Biochemist: The target is a bacterial BON domain-containing protein, with this sequence: MYTAALAAPVEARNSSVPADEDLENLQIRLEAVLGSYVREIRLLRRQDGLVLQGRARSFYAKQLAQTVLRRLCEAPVIANEIEVH

The starting nanobody is: QVQLQESGGGLVQPGGSLRLSCAASGLTSSDYAMSWYRQAPGKERELVATTYTVGGLTQYADSVKGRFTISRDNAKNTVSLQMNSLKPEDTAVYYCNLGIFSYDEDEQYWGQGTQVTVSS

Co-folded model of the target and the binder:
Amino acid sequence: MYTAALAAPVEARNSSVPADEDLENLQIRLEAVLGSYVREIRLLRRQDGLVLQGRARSFYAKQLAQTVLRRLCEAPVIANEIEVH
Amino acid sequence: QVQLQESGGGLVQPGGSLRLSCAASGLTSSDYAMSWYRQAPGKERELVATTYTVGGLTQYADSVKGRFTISRDNAKNTVSLQMNSLKPEDTAVYYCNLGIFSYDEDEQYWGQGTQVTVSS
């Protein structure tokens, strides 16, 4: 499946990354799936991809969050900044 | 206490197949990941495949993608790794790992390993 075709034409050169409205919807979906495992989930949009933030107690929860995000969105995840404590 | 038991390793010719199994006992959490790792002599242990109880999500190392399939039997707390099109570089001890990923628990458990040897 080719996701670049989902990007808006004018923003397309930079826009494998979701627009702000789509990013908010994506964050809601992440919270619905991950809220028991990762706290304080935040998605940050950057020019070349997404940054994932939050707090988790385990490495597997951190990796699960990234795996879920990649299933929901084909934009690159350029950093996983979830803190494991 | 969670305990993991691997089985299914052995000697196989290149191009052959093996199926590894890992059974978990003593598990009380429903939010966990089960993984296969492998370690060849003189090399670092590497992740091969992971499956999560959430969403049936799976991950694979690039070197095994398309050849290996991880699957889970929820009723038995058992994970399997179907290994097809085996190559000599797949030779390693394969370890089962179980990790709790709920916010309230952060435990990992390891099996004792099972040897896989791919050789003419």
């Amino acid at each position: 499946m080719y996701t670049a075709a989902l990007a808006a034409p004018v923003e397309a050169r930079n826009s494998s990354v979701p627009a702000d409205e789509d990013l908010e919807n994506l964050q809601i979906r992440l919270e619905a799936v991950l809220g028991s495992y990762v706290r304080e989930i935040r998605l940050l949009r950057r020019q070349d991809g997404l940054v994932l933030q939050g707090r988790a107690r385990s490495f597997y929860a951190k990796q699960l969050a990234q795996t879920v995000l990649r299933r929901l969105c084909e934009a690159p995840v350029i950093a996983n900044e979830i803190e494991v404590h | 206490q969670v305990q993991l038991q691997e089985s299914g390793g052995g000697l196989v010719q290149p191009g052959g197949s093996l199926r590894l199994s890992c059974a978990a006992s003593g598990l009380t959490s429903s939010d966990y990941a089960m993984s296969w790792y492998r370690q060849a002599p003189g090399k670092e242990r590497e992740l091969v495949a992971t499956t999560y109880t959430v969403g049936g999500l799976t991950q694979y190392a690039d070197s095994v993608k398309g050849r290996f399939t991880i699957s889970r039997d929820n009723a038995k707390n058992t994970v399997s790794l179907q290994m097809n099109s085996l190559k000599p570089e797949d030779t390693a001890v394969y370890y089962c790992n179980l990790g709790i990923f709920s916010y309230d628990e952060d435990e990992q458990y390891w099996g004792q390993g099972t040897q896989v040897t791919v050789s003419s």

Structural biologist: All the structures and binding effects here are predictions, not measurements, and may be mistaken.

Biochemist: Numbering each chain sequentially, binder Ala33 in CDR1 packs against target Tyr60. Does p.Ala33Phe improve predicted binding over the start?

Structural biologist: No, it declines, and no reliable pose emerges. A phenyl ring probably needs more room than Tyr60 leaves.

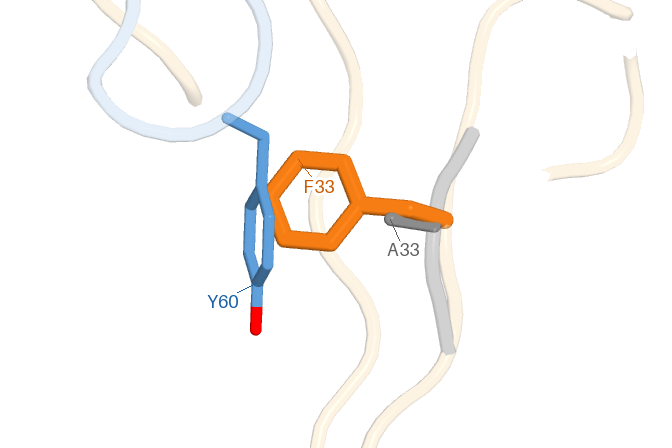
The p.Ala33Phe edit overlaid on the parent's pose near Tyr60, with the old side chain gray, the new one orange and the target blue. The close-ups each come from a single predicted structure, whose polar contacts are dashed; the discussion ignores those that don't recur across predictions.

Biochemist: In CDR3, binder Asp106 touches target Ser58 and forms a salt bridge with target Arg57. Any predicted penalty from p.Asp106Glu?

Structural biologist: Yes, a penalty, and the pose is uncertain. The charge is unchanged, so the extra length may be the trouble.

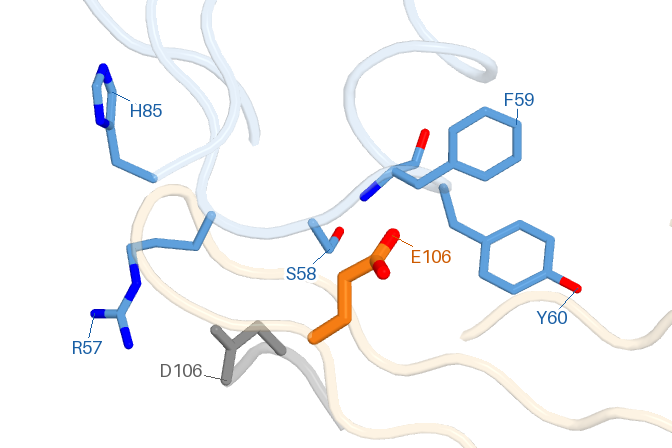
The p.Asp106Glu edit overlaid on the parent's pose near target Arg57 and Ser58.

Biochemist: The backbone of binder Ile100, in CDR3, hydrogen-bonds to target Ser58. Does p.Ile100Gln help or hurt?

Structural biologist: It hurts in the model, leaving no dependable pose. Glutamine could make the same backbone bond, so that contact doesn't explain it.

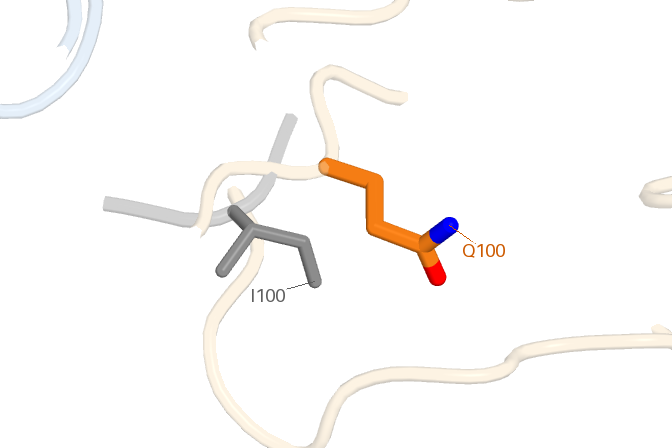
The p.Ile100Gln edit, with no target residue near enough to draw.

Biochemist: Back to binder Asp106 and its salt bridge with target Arg57. What does p.Asp106Ser do to predicted affinity?

Structural biologist: Raises it, making this variant the parent. Serine rests against Arg57 and hydrogen-bonds to its backbone, while binder Val54 loses touch with target Leu64. Given the glutamate result, a short side chain seems to matter more here than charge.

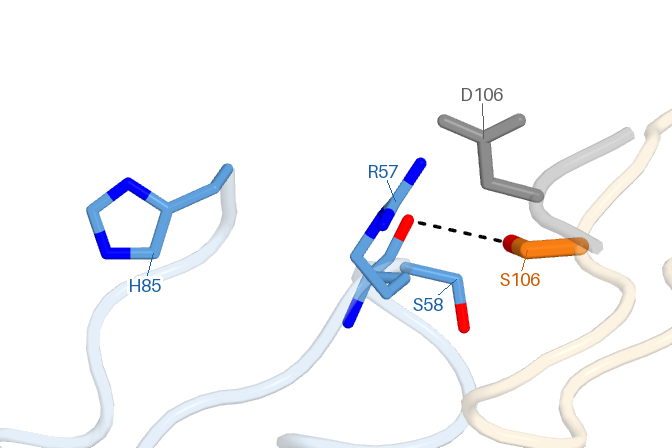
The p.Asp106Ser edit beside target Arg57 and Ser58.

Biochemist: Binder Asp31 in CDR1 and Val54 in CDR2 both contact target Tyr37, the aspartate with a hydrogen bond. Is p.Asp31Ile + p.Val54Ser expected to bind better than the parent?

Structural biologist: No, far worse, with no trustworthy pose. The pair removes a hydrogen-bonding group and a nonpolar contact, and I can't separate their effects.

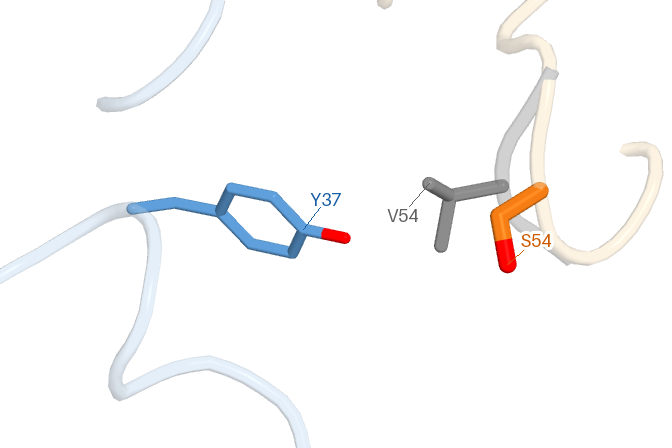
The p.Val54Ser edit overlaid on the parent's pose near target Tyr37.

Biochemist: Binder Leu57 in CDR2 lies against the target's helical Thr67 and Arg71. Does p.Leu57Gly carry a predicted penalty?

Structural biologist: None, and no bonus either, so the parent stays. Glycine only grazes Arg71, which suggests that leucine's packing adds little.

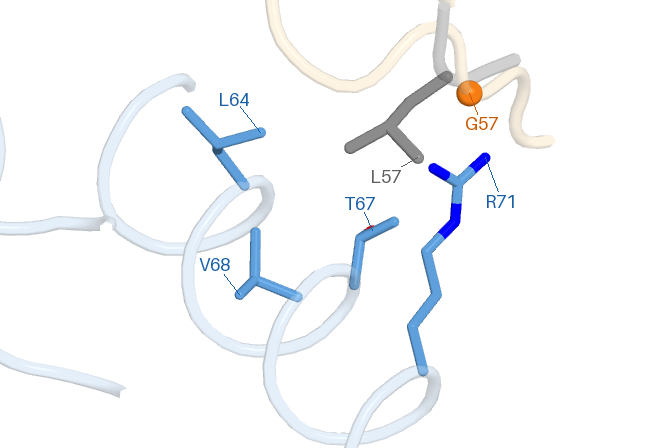
The p.Leu57Gly edit near target Leu64, Thr67, Val68 and Arg71.

Biochemist: With that same leucine against target Thr67 and Arg71, does p.Leu57Asn help or hurt?

Structural biologist: It's predicted to hurt. Yet asparagine keeps both contacts, reaches target Leu64 and hydrogen-bonds to Arg71. Perhaps partly burying its amide costs more than the bond returns.

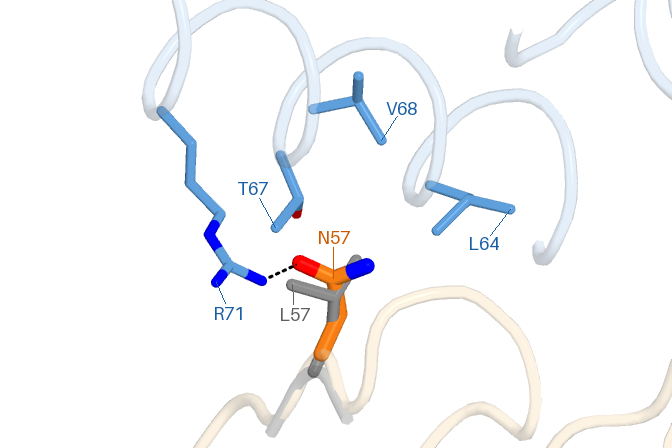
The p.Leu57Asn edit near target Leu64, Thr67, Val68 and Arg71.

Biochemist: Binder Gly99 in CDR3 just brushes target Tyr60. How does p.Gly99Ile affect affinity?

Structural biologist: It lowers predicted affinity sharply, and the complex can't be placed with confidence. The spot may be too tight, or the loop may need glycine's backbone freedom.

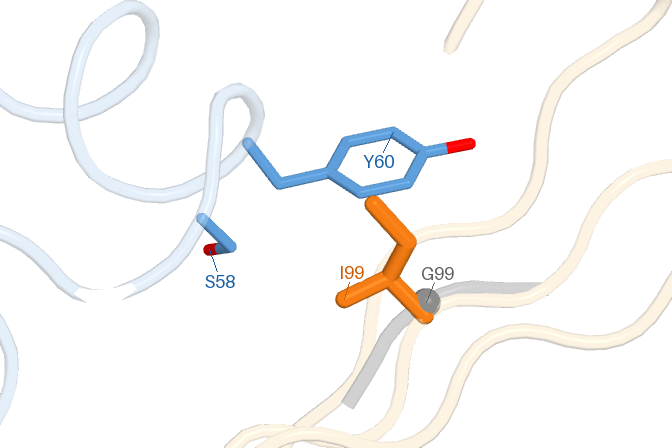
The p.Gly99Ile edit overlaid on the parent's pose near target Ser58 and Tyr60.

Biochemist: Binder Asp31 packs against target Tyr37 and hydrogen-bonds to it. Does p.Asp31Ala improve on the parent?

Structural biologist: No, predicted binding is on a par, and the parent stays. Alanine hardly reaches Tyr37, so that hydrogen bond looks dispensable.

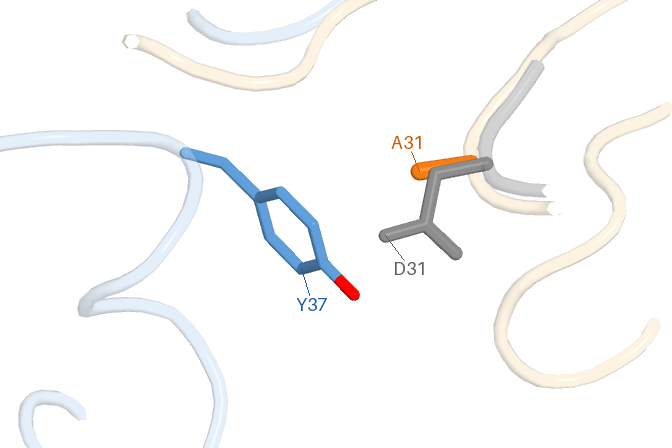
The p.Asp31Ala edit beside target Tyr37.

Biochemist: Binder Glu107 in CDR3 has no stable contact with the target. Any cost to p.Glu107Pro?

Structural biologist: Yes, a predicted penalty. Proline makes no lasting contact either, though binder Tyr103 gains a backbone hydrogen bond to target Arg57. The contacts don't explain the loss, but proline might strain the loop.

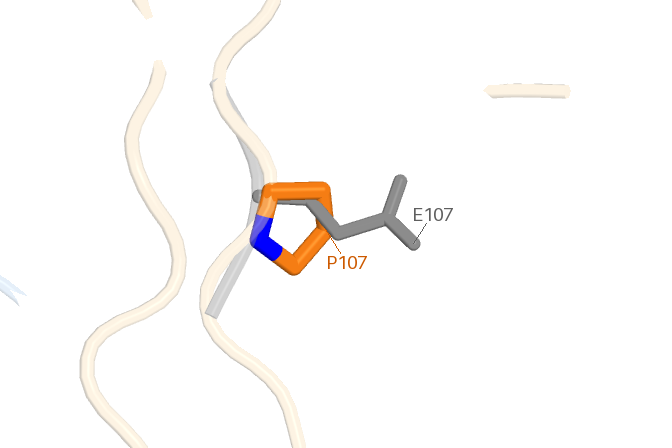
The p.Glu107Pro edit, with the parent overlaid on the new pose and no target residue within drawing range.

Biochemist: Binder Tyr103 in CDR3 pairs backbones with target Ser36 and packs against target Tyr37, Arg39, Arg55, Ala56 and Arg57. Does p.Tyr103Gln help or hurt?

Structural biologist: It hurts predicted binding badly, and no convincing pose remains. Glutamine probably can't replace the broad ring that spans these target loops.

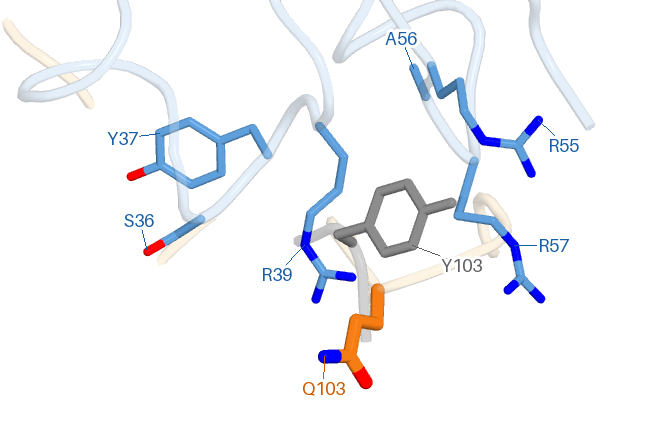
The p.Tyr103Gln edit overlaid on the parent's pose among target Ser36, Tyr37, Arg39 and Arg55 to Arg57.

Biochemist: Binder Asp31 hydrogen-bonds to target Tyr37, while binder Ser102 in CDR3 skims target Ser36 and Tyr37. What does p.Asp31Asn + p.Ser102Asp do to affinity?

Structural biologist: Raises it in the prediction, so both edits enter the parent. Each new residue keeps the old contacts, while hydrogen bonds from binder Gln59 to target Thr67 and binder Ser106 to target Arg57 disappear. That doesn't explain the gain, and this variant can't divide the credit.

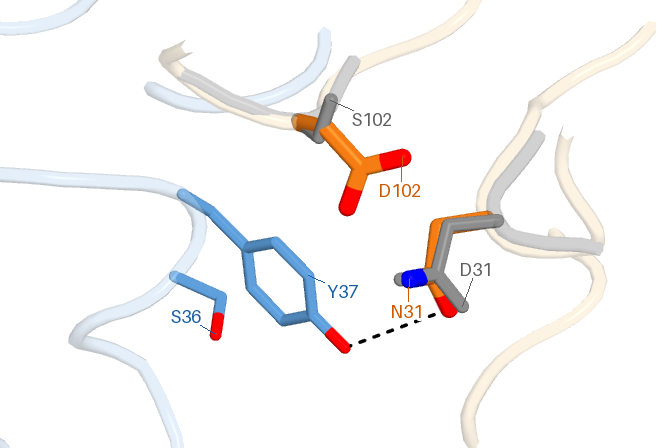
The p.Asp31Asn + p.Ser102Asp edits near target Ser36 and Tyr37.

Biochemist: Binder Phe101 in CDR3 nestles among target Tyr37, Tyr60, Ala61 and Leu64. Is predicted binding better with p.Phe101Trp?

Structural biologist: No, it falls steeply, and the pose is unresolved. The larger indole likely overfills this hydrophobic pocket.

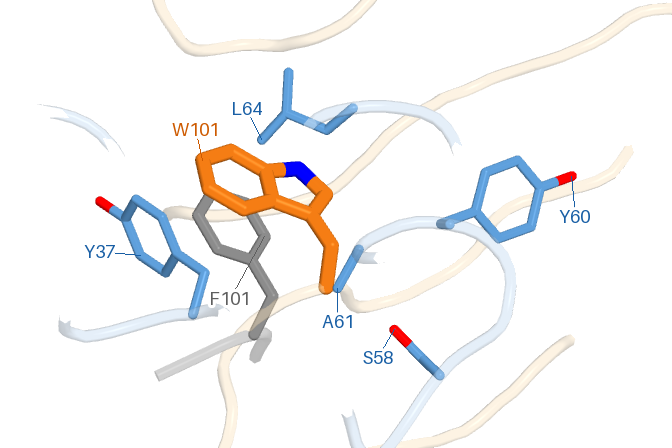
The p.Phe101Trp edit among target Tyr37, Tyr60, Ala61 and Leu64.

Biochemist: Returning to binder Gly99, in light contact with target Tyr60, is there a penalty for p.Gly99Tyr?

Structural biologist: Yes, a large predicted one, with no reliable pose. Branched and aromatic replacements both do poorly, consistent with a need for little bulk or a flexible backbone.

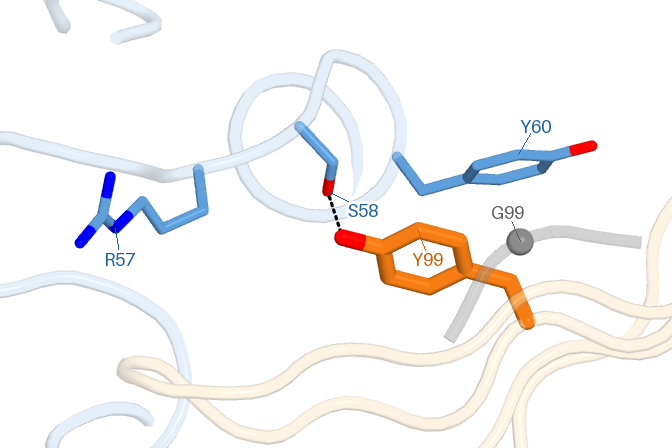
The p.Gly99Tyr edit near target Arg57, Ser58 and Tyr60.

Biochemist: Binder Phe101 still sits among target Tyr37, Tyr60, Ala61 and Leu64. Does p.Phe101Leu help or hurt?

Structural biologist: It helps in the model and becomes the parent. Leucine keeps those contacts except Ala61. Binder Ser35 now packs against target Tyr60, and binder Val54 against target Tyr37 and Leu64, though binder Tyr103 leaves target Arg55. A smaller hydrophobe may let its neighbours settle closer.

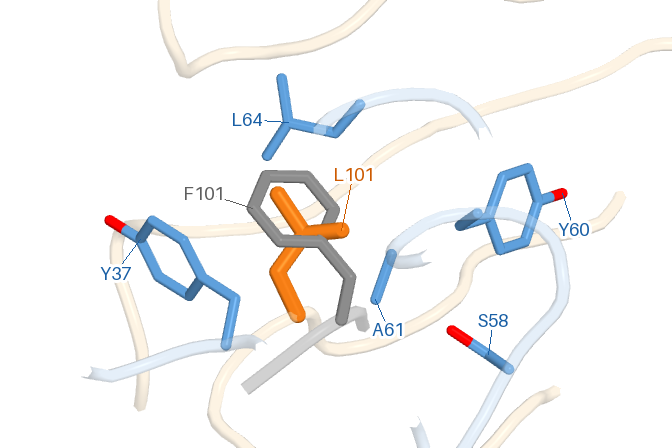
The p.Phe101Leu edit among target Tyr37, Tyr60, Ala61 and Leu64.

Biochemist: Binder Asn31 hydrogen-bonds to target Tyr37, and binder Asp104 in CDR3 forms a salt bridge with target Arg39. What does p.Asn31Val + p.Asp104Ser do to predicted affinity?

Structural biologist: Lowers it greatly. The pose changes, and neither new residue holds a contact. Alanine's earlier tolerance at binder position 31 makes the lost salt bridge a suspect, but the other pair with a branched residue there also fared badly.

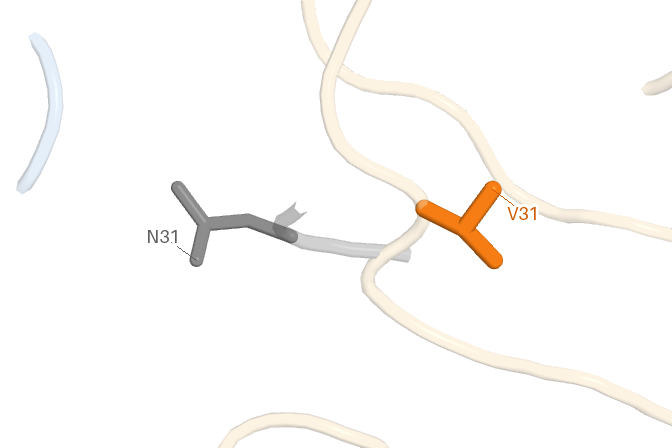
The p.Asn31Val edit, with the parent overlaid on the new pose and no target residue close enough to show.

Biochemist: Binder Tyr52 in CDR2 packs against target Tyr60 and Leu64 and hydrogen-bonds to Tyr60's backbone. Binder Leu101 touches both, plus target Tyr37. Does p.Tyr52Phe + p.Leu101Trp beat the parent?

Structural biologist: No, predicted binding is much weaker, with no credible pose. Tryptophan was already damaging alone, so the cost of losing Tyr52's hydroxyl remains unknown.

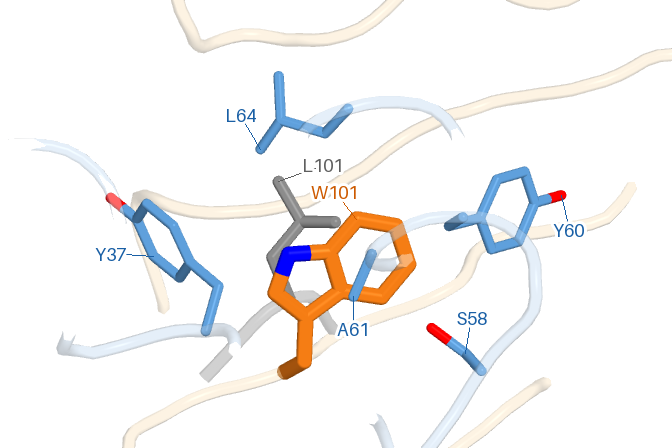
The p.Leu101Trp edit overlaid on the parent's pose among target Tyr37, Tyr60, Ala61 and Leu64.

Biochemist: Binder Asp102 only lightly touches target Ser36 and Tyr37. Any penalty from p.Asp102Ser?

Structural biologist: Yes, a heavy predicted penalty. Serine grazes the same residues plus target Arg57, and binder Tyr103 gains a backbone hydrogen bond to that arginine. But binder Tyr52 loses its hydrogen bond to target Tyr60, and binder Asp104 its salt bridge to target Arg39. Asp102 may organize the loop or complement the nearby arginines, and it probably contributed to the earlier paired gain.

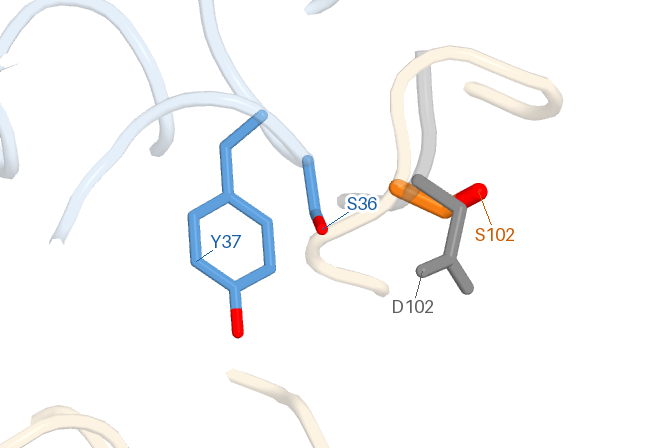
The p.Asp102Ser edit near target Ser36 and Tyr37.

Biochemist: Which design comes out best overall?

Structural biologist: The one carrying p.Asp31Asn + p.Phe101Leu + p.Ser102Asp + p.Asp106Ser, which has a confidently modelled interface and is predicted to bind far better than the start: QVQLQESGGGLVQPGGSLRLSCAASGLTSSNYAMSWYRQAPGKERELVATTYTVGGLTQYADSVKGRFTISRDNAKNTVSLQMNSLKPEDTAVYYCNLGILDYDESEQYWGQGTQVTVSS

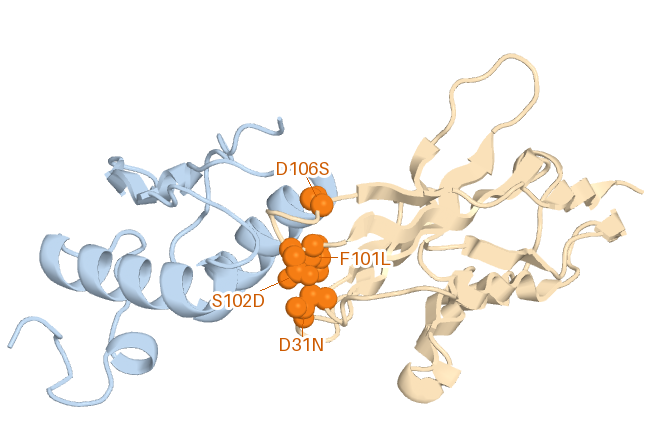
The whole final complex, with the target pale blue, the binder pale orange and the changed side chains as orange spheres.

Biochemist: What does this target want from a binder?

Structural biologist: The predictions favor close packing around target Tyr37, Tyr60 and Leu64, with a medium-sized hydrophobe, leucine, at binder position 101. Binder Ala33, Ser35, Tyr52 and Asn97 surround Tyr60, the last three with hydrogen bonds, although those bonds aren't tested individually.

Along the target's arginine-rich loops, the predictions favor binder Tyr103's ring, aspartate at 102 and a short serine at 106. Binder Asp104 is probably worth keeping for its salt bridge to target Arg39. Binder positions 31 and 57 can shrink with little predicted effect.

The main thing to avoid is added bulk at binder positions 33, 99 and 101. The predictions also disfavor glutamine at 100 or 103, glutamate at 106, proline at 107 and asparagine at 57, where even extra contacts come with weaker modelled binding.